# Reading a minibinder's interface with MepM/NlpD

The target is a Streptosporangiaceae protein annotated as murein DD-endopeptidase MepM/murein hydrolase activator NlpD, possibly a single domain of it. The binding site spans a set of strands and their surrounding loops, mixing hydrophobic side chains with arginines and histidines.

Target sequence: MIRASLALLLALAPSPEAVTWQWPLTDHGVVRRFLPPPAPWLSGHRGVDLRASPGTAVHAAGPGTIGYADQLAGRGVVTVHHPNGLRTTYLPVLPSVRRGQHVTTGTPLGTLQSLNPPHCPQHCLHWGLLRERRYLDPLLLTGAGLVRLLPHWP

The starting design, a helical minibinder of 86 residues: QSALAGLSPEEYDAAELEAEAAGDLEVAALVRLEESFSNYPGMKKHEPELRRFIKKFFKTIPDKQEALDIMSEYIDEFEAEYPKKQ

Modelled complex:
């Protein structure tokens, strides 16, 4: 009786919910690819840079909660905390959201900020993906990634 | 000039690991910044501004690990504007 009730409770434990991922921009042009640093403090590229024009709407790649949305040294930064220990970063974005706000896939996060000088010849959006403290190629979220041997890909 | 300036790659590794083990993530961000100046000397003209923003950022953001992550990505994008030391 009591033992059967415990087994039933364990059988009703929620399953991980599938997350729908999308590109943060309608233009999927990659201008600088993911290049993970050999060690956490070394130089590299902890995300991808996507082709974009200033004023272009930037969208949440998946559902979650805004972790940061403000300016850092004249550049707007937005982060989104997703299920399964994932976090995405978007810069330079003039935010239209605030820390603690809930978002869904495709929610507008803000607009691509105009920088002077631009860090890309055509301006670009930096898009980062992190699982806990490890950077991953965000193109894997949308099926554009080429790596199949990552041992801790969720 | 900072005590972290001019370190070898192994010495930067040790300084970063010591800061993280001590739980001082602001110092870890400063180690990342100093490694960047070593590799991208043209960034050094922004050193006072970048140090002020790191201090302010870590004072105001509740999640200190997220602050370190954001600073690392921000520095990557800043480095793209400067030639790397040969």
């Amino acid at each position: 009786m009591i033992r059967a009730s415990l087994a039933l409770l364990l059988a009703l434990a929620p399953s991980p919910e599938a997350v729908t991922w999308q590109w943060p921009l309608t233009d999927h042009g990659v201008v600088r690819r993911f290049l993970p640093p050999p060690a956490p403090w070394l130089s590299g590229h902890r995300g991808v840079d996507l082709r974009a024009s200033p004023g272009t709407a930037v969208h949440a790649a998946g559902p979650g909660t805004i972790g940061y949305a403000d300016q850092l040294a004249g550049r707007g930064v937005v982060t989104v905390h997703h299920p399964n220990g994932l976090r995405t970063t978007y810069l330079p974005v003039l935010p239209s959201v605030r820390r603690g706000q809930h978002v869904t896939t495709g929610t507008p996060l803000g607009t691509l900020q105009s920088l002077n000088p631009p860090h890309c010849p055509q301006h670009c959006l930096h898009w980062g993906l992190l699982r806990e403290r490890r950077y991953l190629d965000p193109l894997l979220l949308t099926g554009a990634g080429l790596v199949r041997l990552l041992p801790h890909w969720p | 000039q900072s005590a972290l300036a001019g370190l070898s790659p192994e010495e930067y590794d040790a300084a970063e690991l010591e800061a993280e083990a001590a739980g001082d993530l602001e110092v870890a961000a400063l180690v990342r910044l100093e490694e960047s100046f070593s590799n991208y000397p043209g960034m050094k003209k922004h050193e006072p501004e970048l140090r002020r923003f790191i201090k302010k950022f870590f004072k105001t953001i509740p999640d200190k690990q997220e602050a370190l992550d954001i600073m690392s990505e921000y520095i990557d994008e800043f480095e793209a504007e400067y030639p790397k030391k040969q």

All structures and binding effects described here are computed, not measured. Each candidate is made from the best design so far, called the parent sequence, and compared with it. Mutations always refer to the binder.

## 1. N39Y

Q: Binder N39, in helix 2, grazes target S43. How does N39Y compare with the parent sequence?

A: It probably matches the parent, which stays. The tyrosine finds no lasting target contact, suggesting that its extra bulk goes unused.

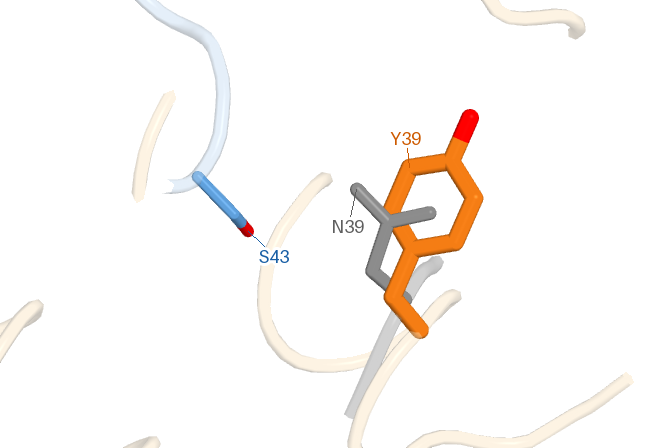
N39Y near target S43, with the old side chain in gray, the new one in orange and target residues in blue. Each close-up shows one of several predicted models, with close polar atoms joined by dashes; the text goes by what most predictions agree on, which may be fewer bonds.

## 2. Q65E and D76Q

Q: In binder helix 4, Q65 brushes target R133. Binder D76 rests against target H45 and R46, salt-bridging the arginine and hydrogen-bonding to its backbone. What is the effect of Q65E with D76Q?

A: Neutral: predicted binding is about the same, and neither is kept. E65 lies against target R133. Q76 loses the salt bridge but bonds to the backbone of target G44 and R46, which may compensate.

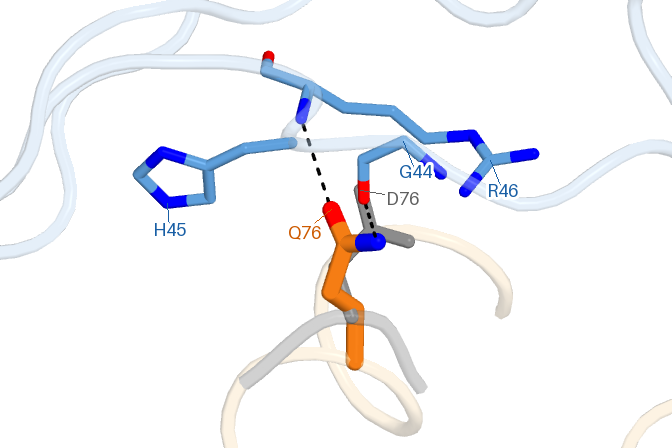
D76Q with target G44, H45 and R46.

## 3. E16F

Q: Binder E16, in helix 1, leans on target W41. Would dropping E16F mean missing a better binder?

A: Yes, it is predicted to bind better and becomes the parent sequence. F16 meets the same loop tryptophan, where an aromatic ring is probably a better partner than a charged carboxylate.

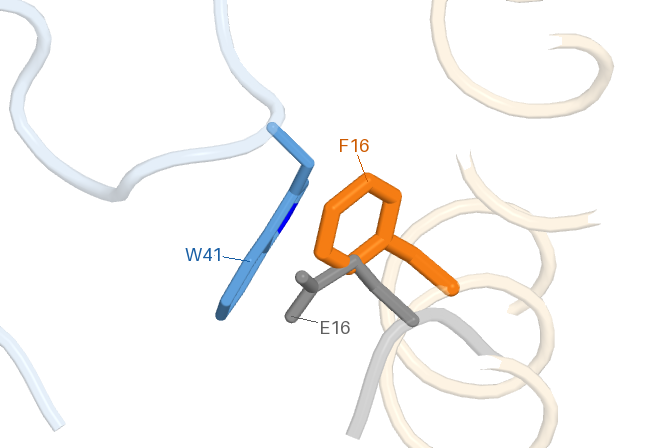
E16F beside target W41.

## 4. D76A and E79D

Q: Binder D76 holds target R46 by both side chain and backbone, while its helix 4 neighbour E79 hydrogen-bonds to target S43. How does D76A with E79D compare?

A: It probably underperforms the parent by a wide margin and is discarded. A76 only skims target G44 and R46, and the shorter D79 has no stable partner. Losing these polar links likely hurts, though the blame cannot be divided.

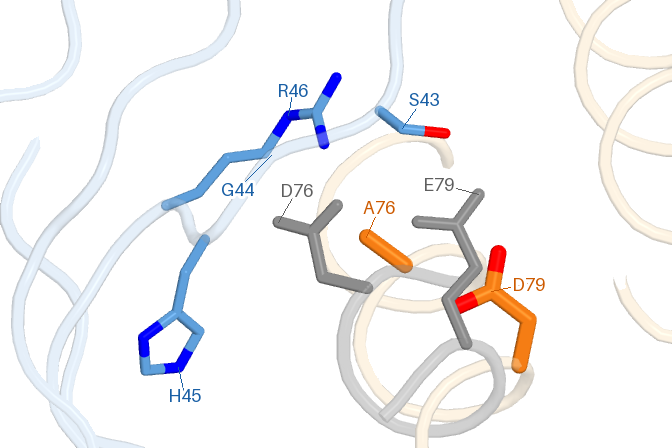
D76A and E79D with target S43, G44, H45 and R46.

## 5. E73F

Q: From helix 4, binder E73 hydrogen-bonds to T89, H126 and Y135 on the target's strands. What does E73F do to binding?

A: It is unfavourable: modelled binding suffers, so E73 stays. The ring fits against target R46, T89, H126, W127 and G128, but this packing apparently cannot replace the hydrogen bonds.

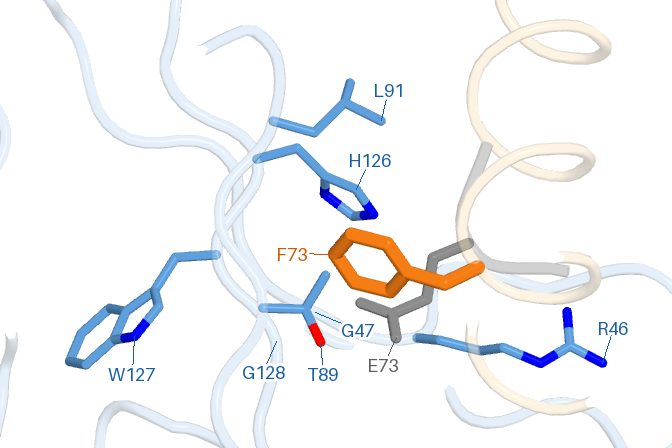
E73F among target R46, T89, H126, W127 and G128.

## 6. E81N

Q: Binder E81, late in helix 4, lightly contacts target P118 and H119. Would skipping E81N cost us a better binder?

A: No, it is expected to bind about the same and is left out. N81 hydrogen-bonds to the backbone of target H119, perhaps merely replacing a bond to water.

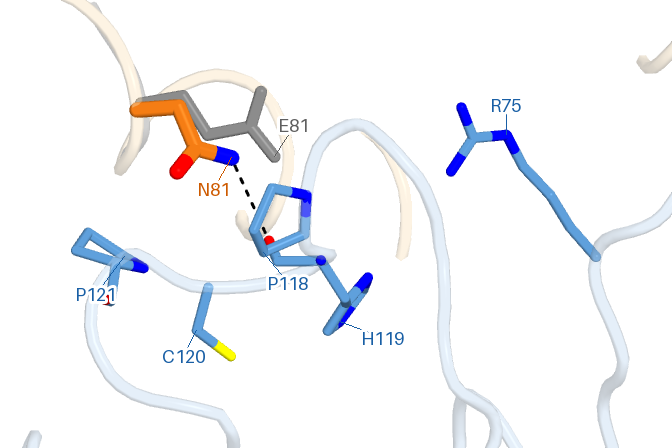
E81N near target P118, H119 and C120.

## 7. K56N and D76M

Q: Binder K56, in helix 3, lies against target L72, and binder D76 bonds to target R46. How does K56N with D76M measure up?

A: It probably falls far below the parent, which stays. N56 loses steady contact, and M76 touches target R46 without the salt bridge or backbone bond. This fits a need for hydrogen bonding at position 76, although K56N may contribute.

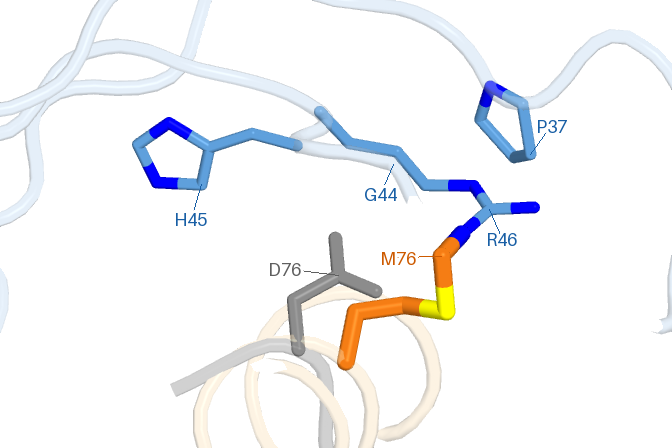
D76M with target G44, H45 and R46.

## 8. F53Y and F78V

Q: Binder F53, in helix 3, sits on target L72 and A73, and binder F78, in helix 4, on target R75. What is the effect of F53Y with F78V?

A: Neutral: computed binding hardly moves, and neither is kept. Y53 makes only glancing contacts and V78 none that last, suggesting that neither phenylalanine is essential.

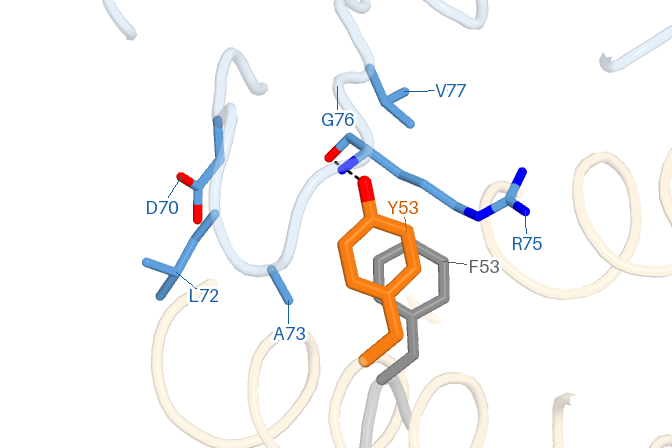
F53Y near target L72, A73, R75 and V77.

## 9. F16L

Q: Binder F16 rests on target W41. Would leaving out F16L mean missing an improvement?

A: No, predicted binding declines, so F16 stays. Leucine fails to maintain contact with the target. Hydrophobicity alone seems insufficient here, and the ring's reach and flat face probably matter.

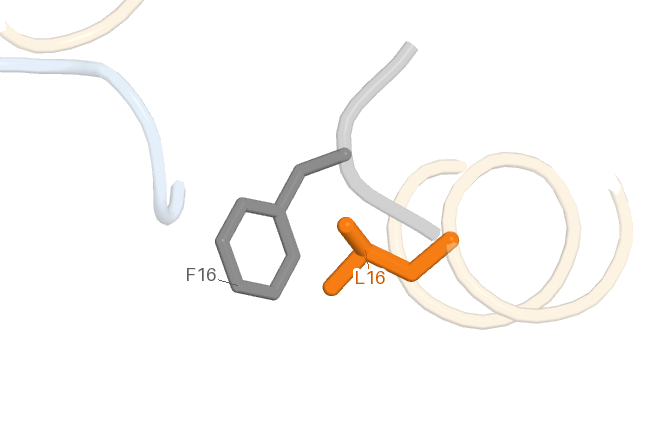
F16L, with the old binder laid onto the new pose and no target residue close enough to draw.

## 10. D13A and F57A

Q: Binder D13, in helix 1, touches and hydrogen-bonds to target W41. Binder F57, in helix 3, contacts target Y68 and L72. How does D13A with F57A compare?

A: It probably outperforms the parent, and both mutations carry forward. A13 still meets target W41, A57 just brushes target L72, and binder F16 now reaches target P40. Smaller side chains may let the helices settle more comfortably, but neither mutation is tested alone.

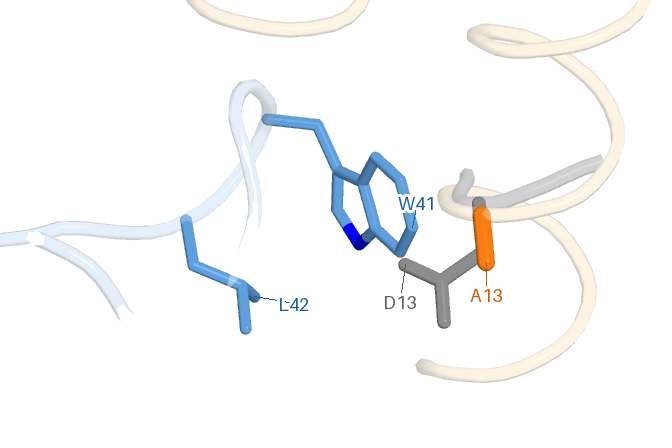
D13A beside target W41 and L42.

## 11. I61K and S72E

Q: Binder loop residue I61 lies on target Y68, and binder S72, in helix 4, on target R46. What do I61K and S72E do together?

A: The effect is unfavourable: predicted binding weakens, and both are dropped. E72 gains a salt bridge to target R46, and K61 still touches target Y68. The cost of putting a charge into a hydrophobic contact may outweigh the bridge, though either mutation could be responsible.

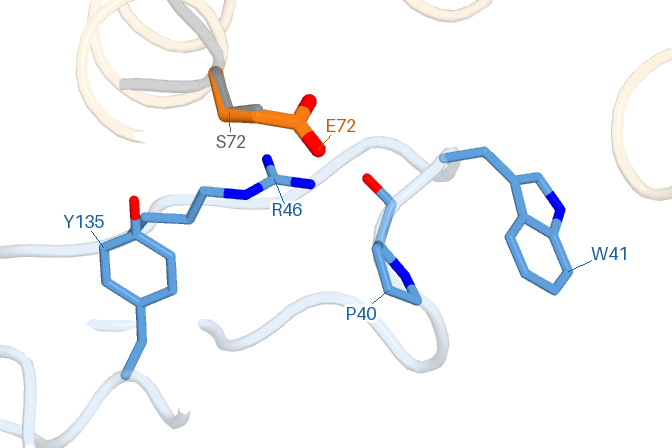
S72E with target P40, W41, R46 and Y135.

## 12. F16W and F53Y

Q: Binder F16 contacts target P40 and W41, while binder F53 contacts target L72 and A73. Would passing over F16W with F53Y forfeit a better binder?

A: No, modelled binding is similar, and the parent stays. Both rings keep their partners, and Y53 adds a hydrogen bond to the backbone of target A73. Position 16 appears to accept a larger aromatic.

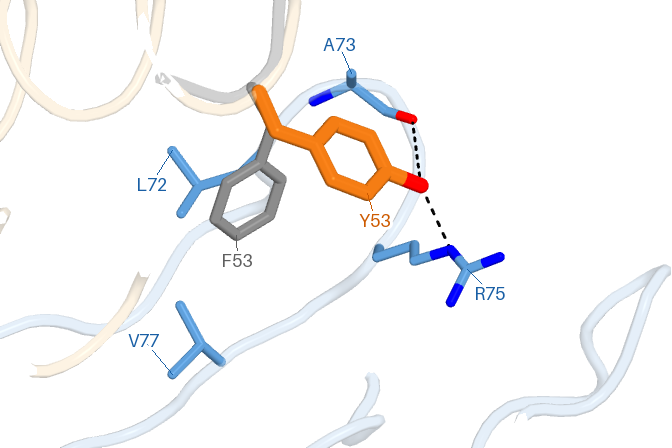
F53Y with target L72, A73, R75 and V77.

## 13. E73R and E77G

Q: Binder E73 hydrogen-bonds to target T89, H126 and Y135. A turn along, binder E77 salt-bridges target R32 and bonds to target H45 and H126, close to the target's negative D49. How does E73R with E77G compare?

A: It probably matches the parent and is not kept. R73 hydrogen-bonds to target H126 and the R46 backbone, while G77 makes almost no contact. Arginine may preserve a polar role that phenylalanine cannot, and relief from target D49's repulsion may offset the lost bonds.

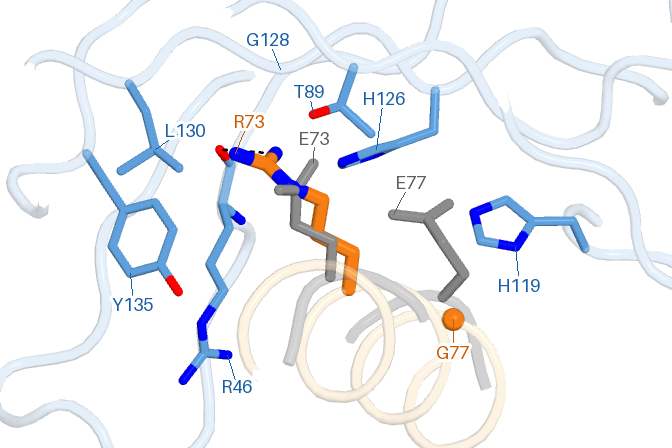
E73R and E77G with target R46, T89, H119, H126 and Y135.

## 14. F53A and Y74I

Q: Binder F53 sits against target L72 and A73, and binder Y74, in helix 4, touches and hydrogen-bonds to target R75. What is the effect of F53A with Y74I?

A: Favourable: predicted binding improves, making this the parent sequence. A53 keeps the same partners, I74 nestles against target L72 and V77, and binder K56 gains a salt bridge to target D70. Compact nonpolar residues may fit this hydrophobic patch better, though the credit belongs to the pair.

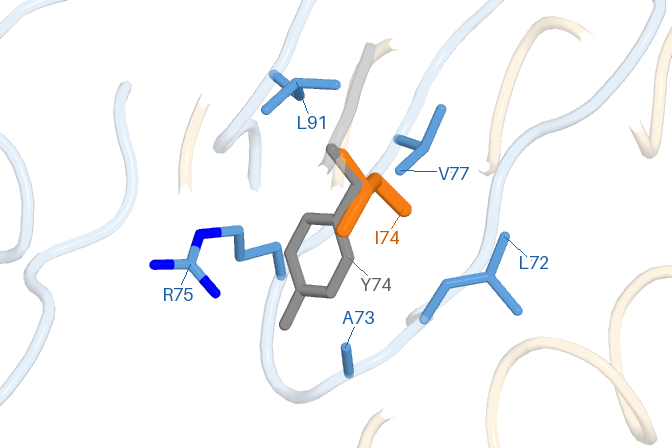
Y74I among target L72, A73, R75, V77 and L91.

## 15. F78Q

Q: Binder F78 now lies against target A73 and R75. Would dropping F78Q mean losing a better binder?

A: No, expected binding is about level, so F78 stays. Glutamine hydrogen-bonds to target R75, apparently an even trade for the ring's packing.

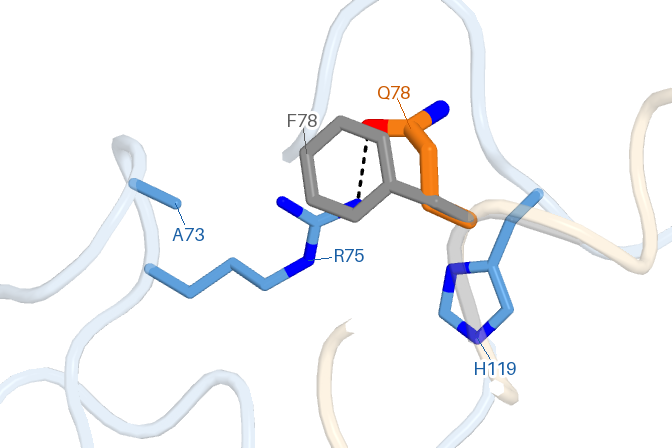
F78Q near target A73, R75 and H119.

## 16. S72L and E81Y

Q: Binder S72 touches target R46, and binder E81 touches target H119. How does S72L with E81Y fare against the parent?

A: It probably performs alike, and neither is kept. Binder L72 stays against target R46, while Y81 contacts target H119 and C120 and bonds to the H119 backbone. The contacts do not explain why no gain follows.

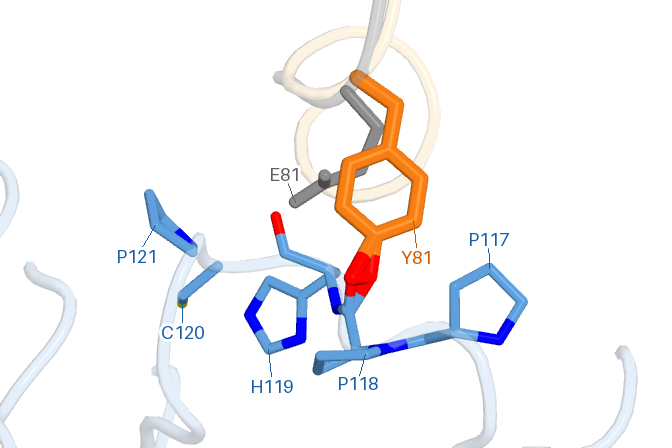
E81Y beside the target loop from P117 to P121.

## 17. E35T and T60D

Q: Binder E35, in helix 2, rests on target L42, and binder T60, in helix 3, makes a backbone hydrogen bond to target R99. What do E35T and T60D do?

A: They are neutral together: computed binding is essentially unaltered, and the parent stays. T35 touches target W41 and bonds to its backbone, while D60 loses its bond and approaches the like-charged target D70. A gain and a penalty may cancel.

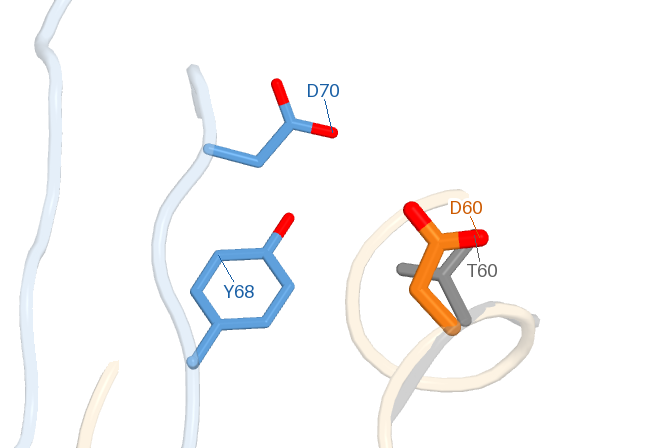
T60D with target Y68 and D70.

## 18. E81Y

Q: Binder E81 lies against target H119. Would omitting E81Y on its own mean missing a better binder?

A: No, it is predicted to bind about the same and is not adopted. Tyrosine spreads along target P118 to P121, bonding to the backbone of P118 and C120. More contact with this loop seems to offer little.

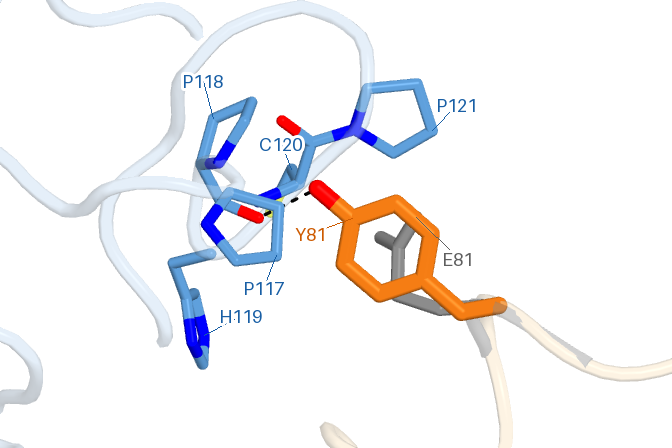
E81Y with target P118, H119, C120 and P121.

## 19. E77Y

Q: Binder E77 bonds to target R32, H45 and H126 while sitting near target D49. How does E77Y compare with the parent?

A: It probably matches it, so E77 stays. Tyrosine lies against target R75, L91, P92, L115, H119 and H126. Broader packing and less charge repulsion may balance the lost polar network.

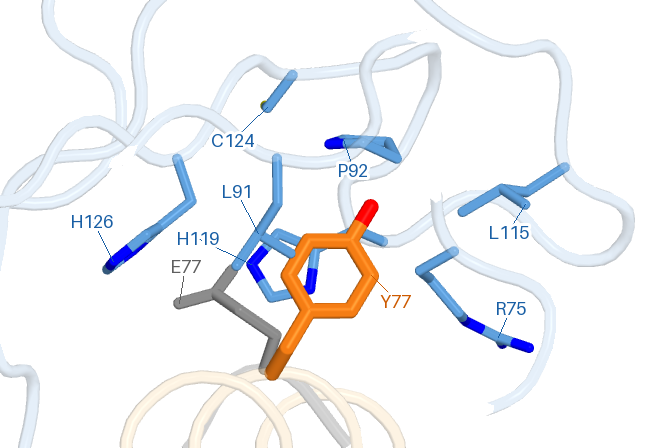
E77Y among target R75, L91, P92, L115, H119 and H126.

## What this target wants from a binder

The best design is candidate 14, which carries D13A, E16F, F53A, F57A and Y74I. It is predicted to bind far better than the start, and its interface is modelled with confidence.

Final sequence: QSALAGLSPEEYAAAFLEAEAAGDLEVAALVRLEESFSNYPGMKKHEPELRRAIKKAFKTIPDKQEALDIMSEIIDEFEAEYPKKQ

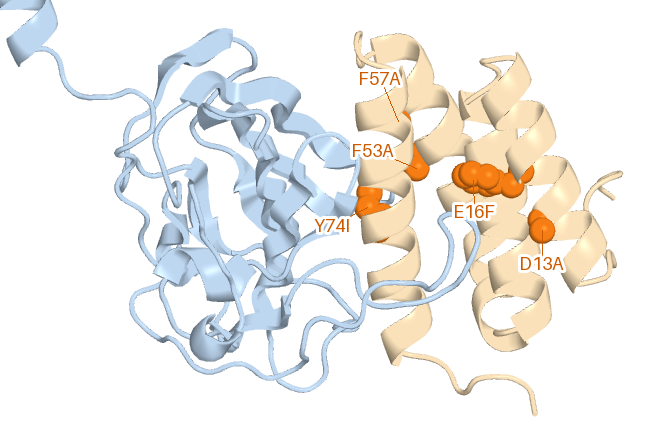
The final complex, with the target in pale blue, the binder in pale orange and side chains that differ from the start as orange spheres.

At target P40 and W41, the predictions favour an aromatic residue at binder position 16. Around target L72, A73 and V77, they favour compact nonpolar side chains: alanine at binder positions 53 and 57, and isoleucine at 74. The evidence for these, and for alanine at 13, comes from paired mutations.

Along binder helix 4, the predictions favour hydrogen bonding. Position 76 appears to need a side chain that bonds to the backbone of target R46, as aspartate and glutamine do, and position 73 a polar group that reaches target H126. Binder positions 39, 77, 78 and 81 tolerate the changes tried without a predicted gain.

The predictions argue against leucine at binder position 16, phenylalanine at 73, I61K combined with S72E, and above all the combinations that put a nonpolar residue at 76.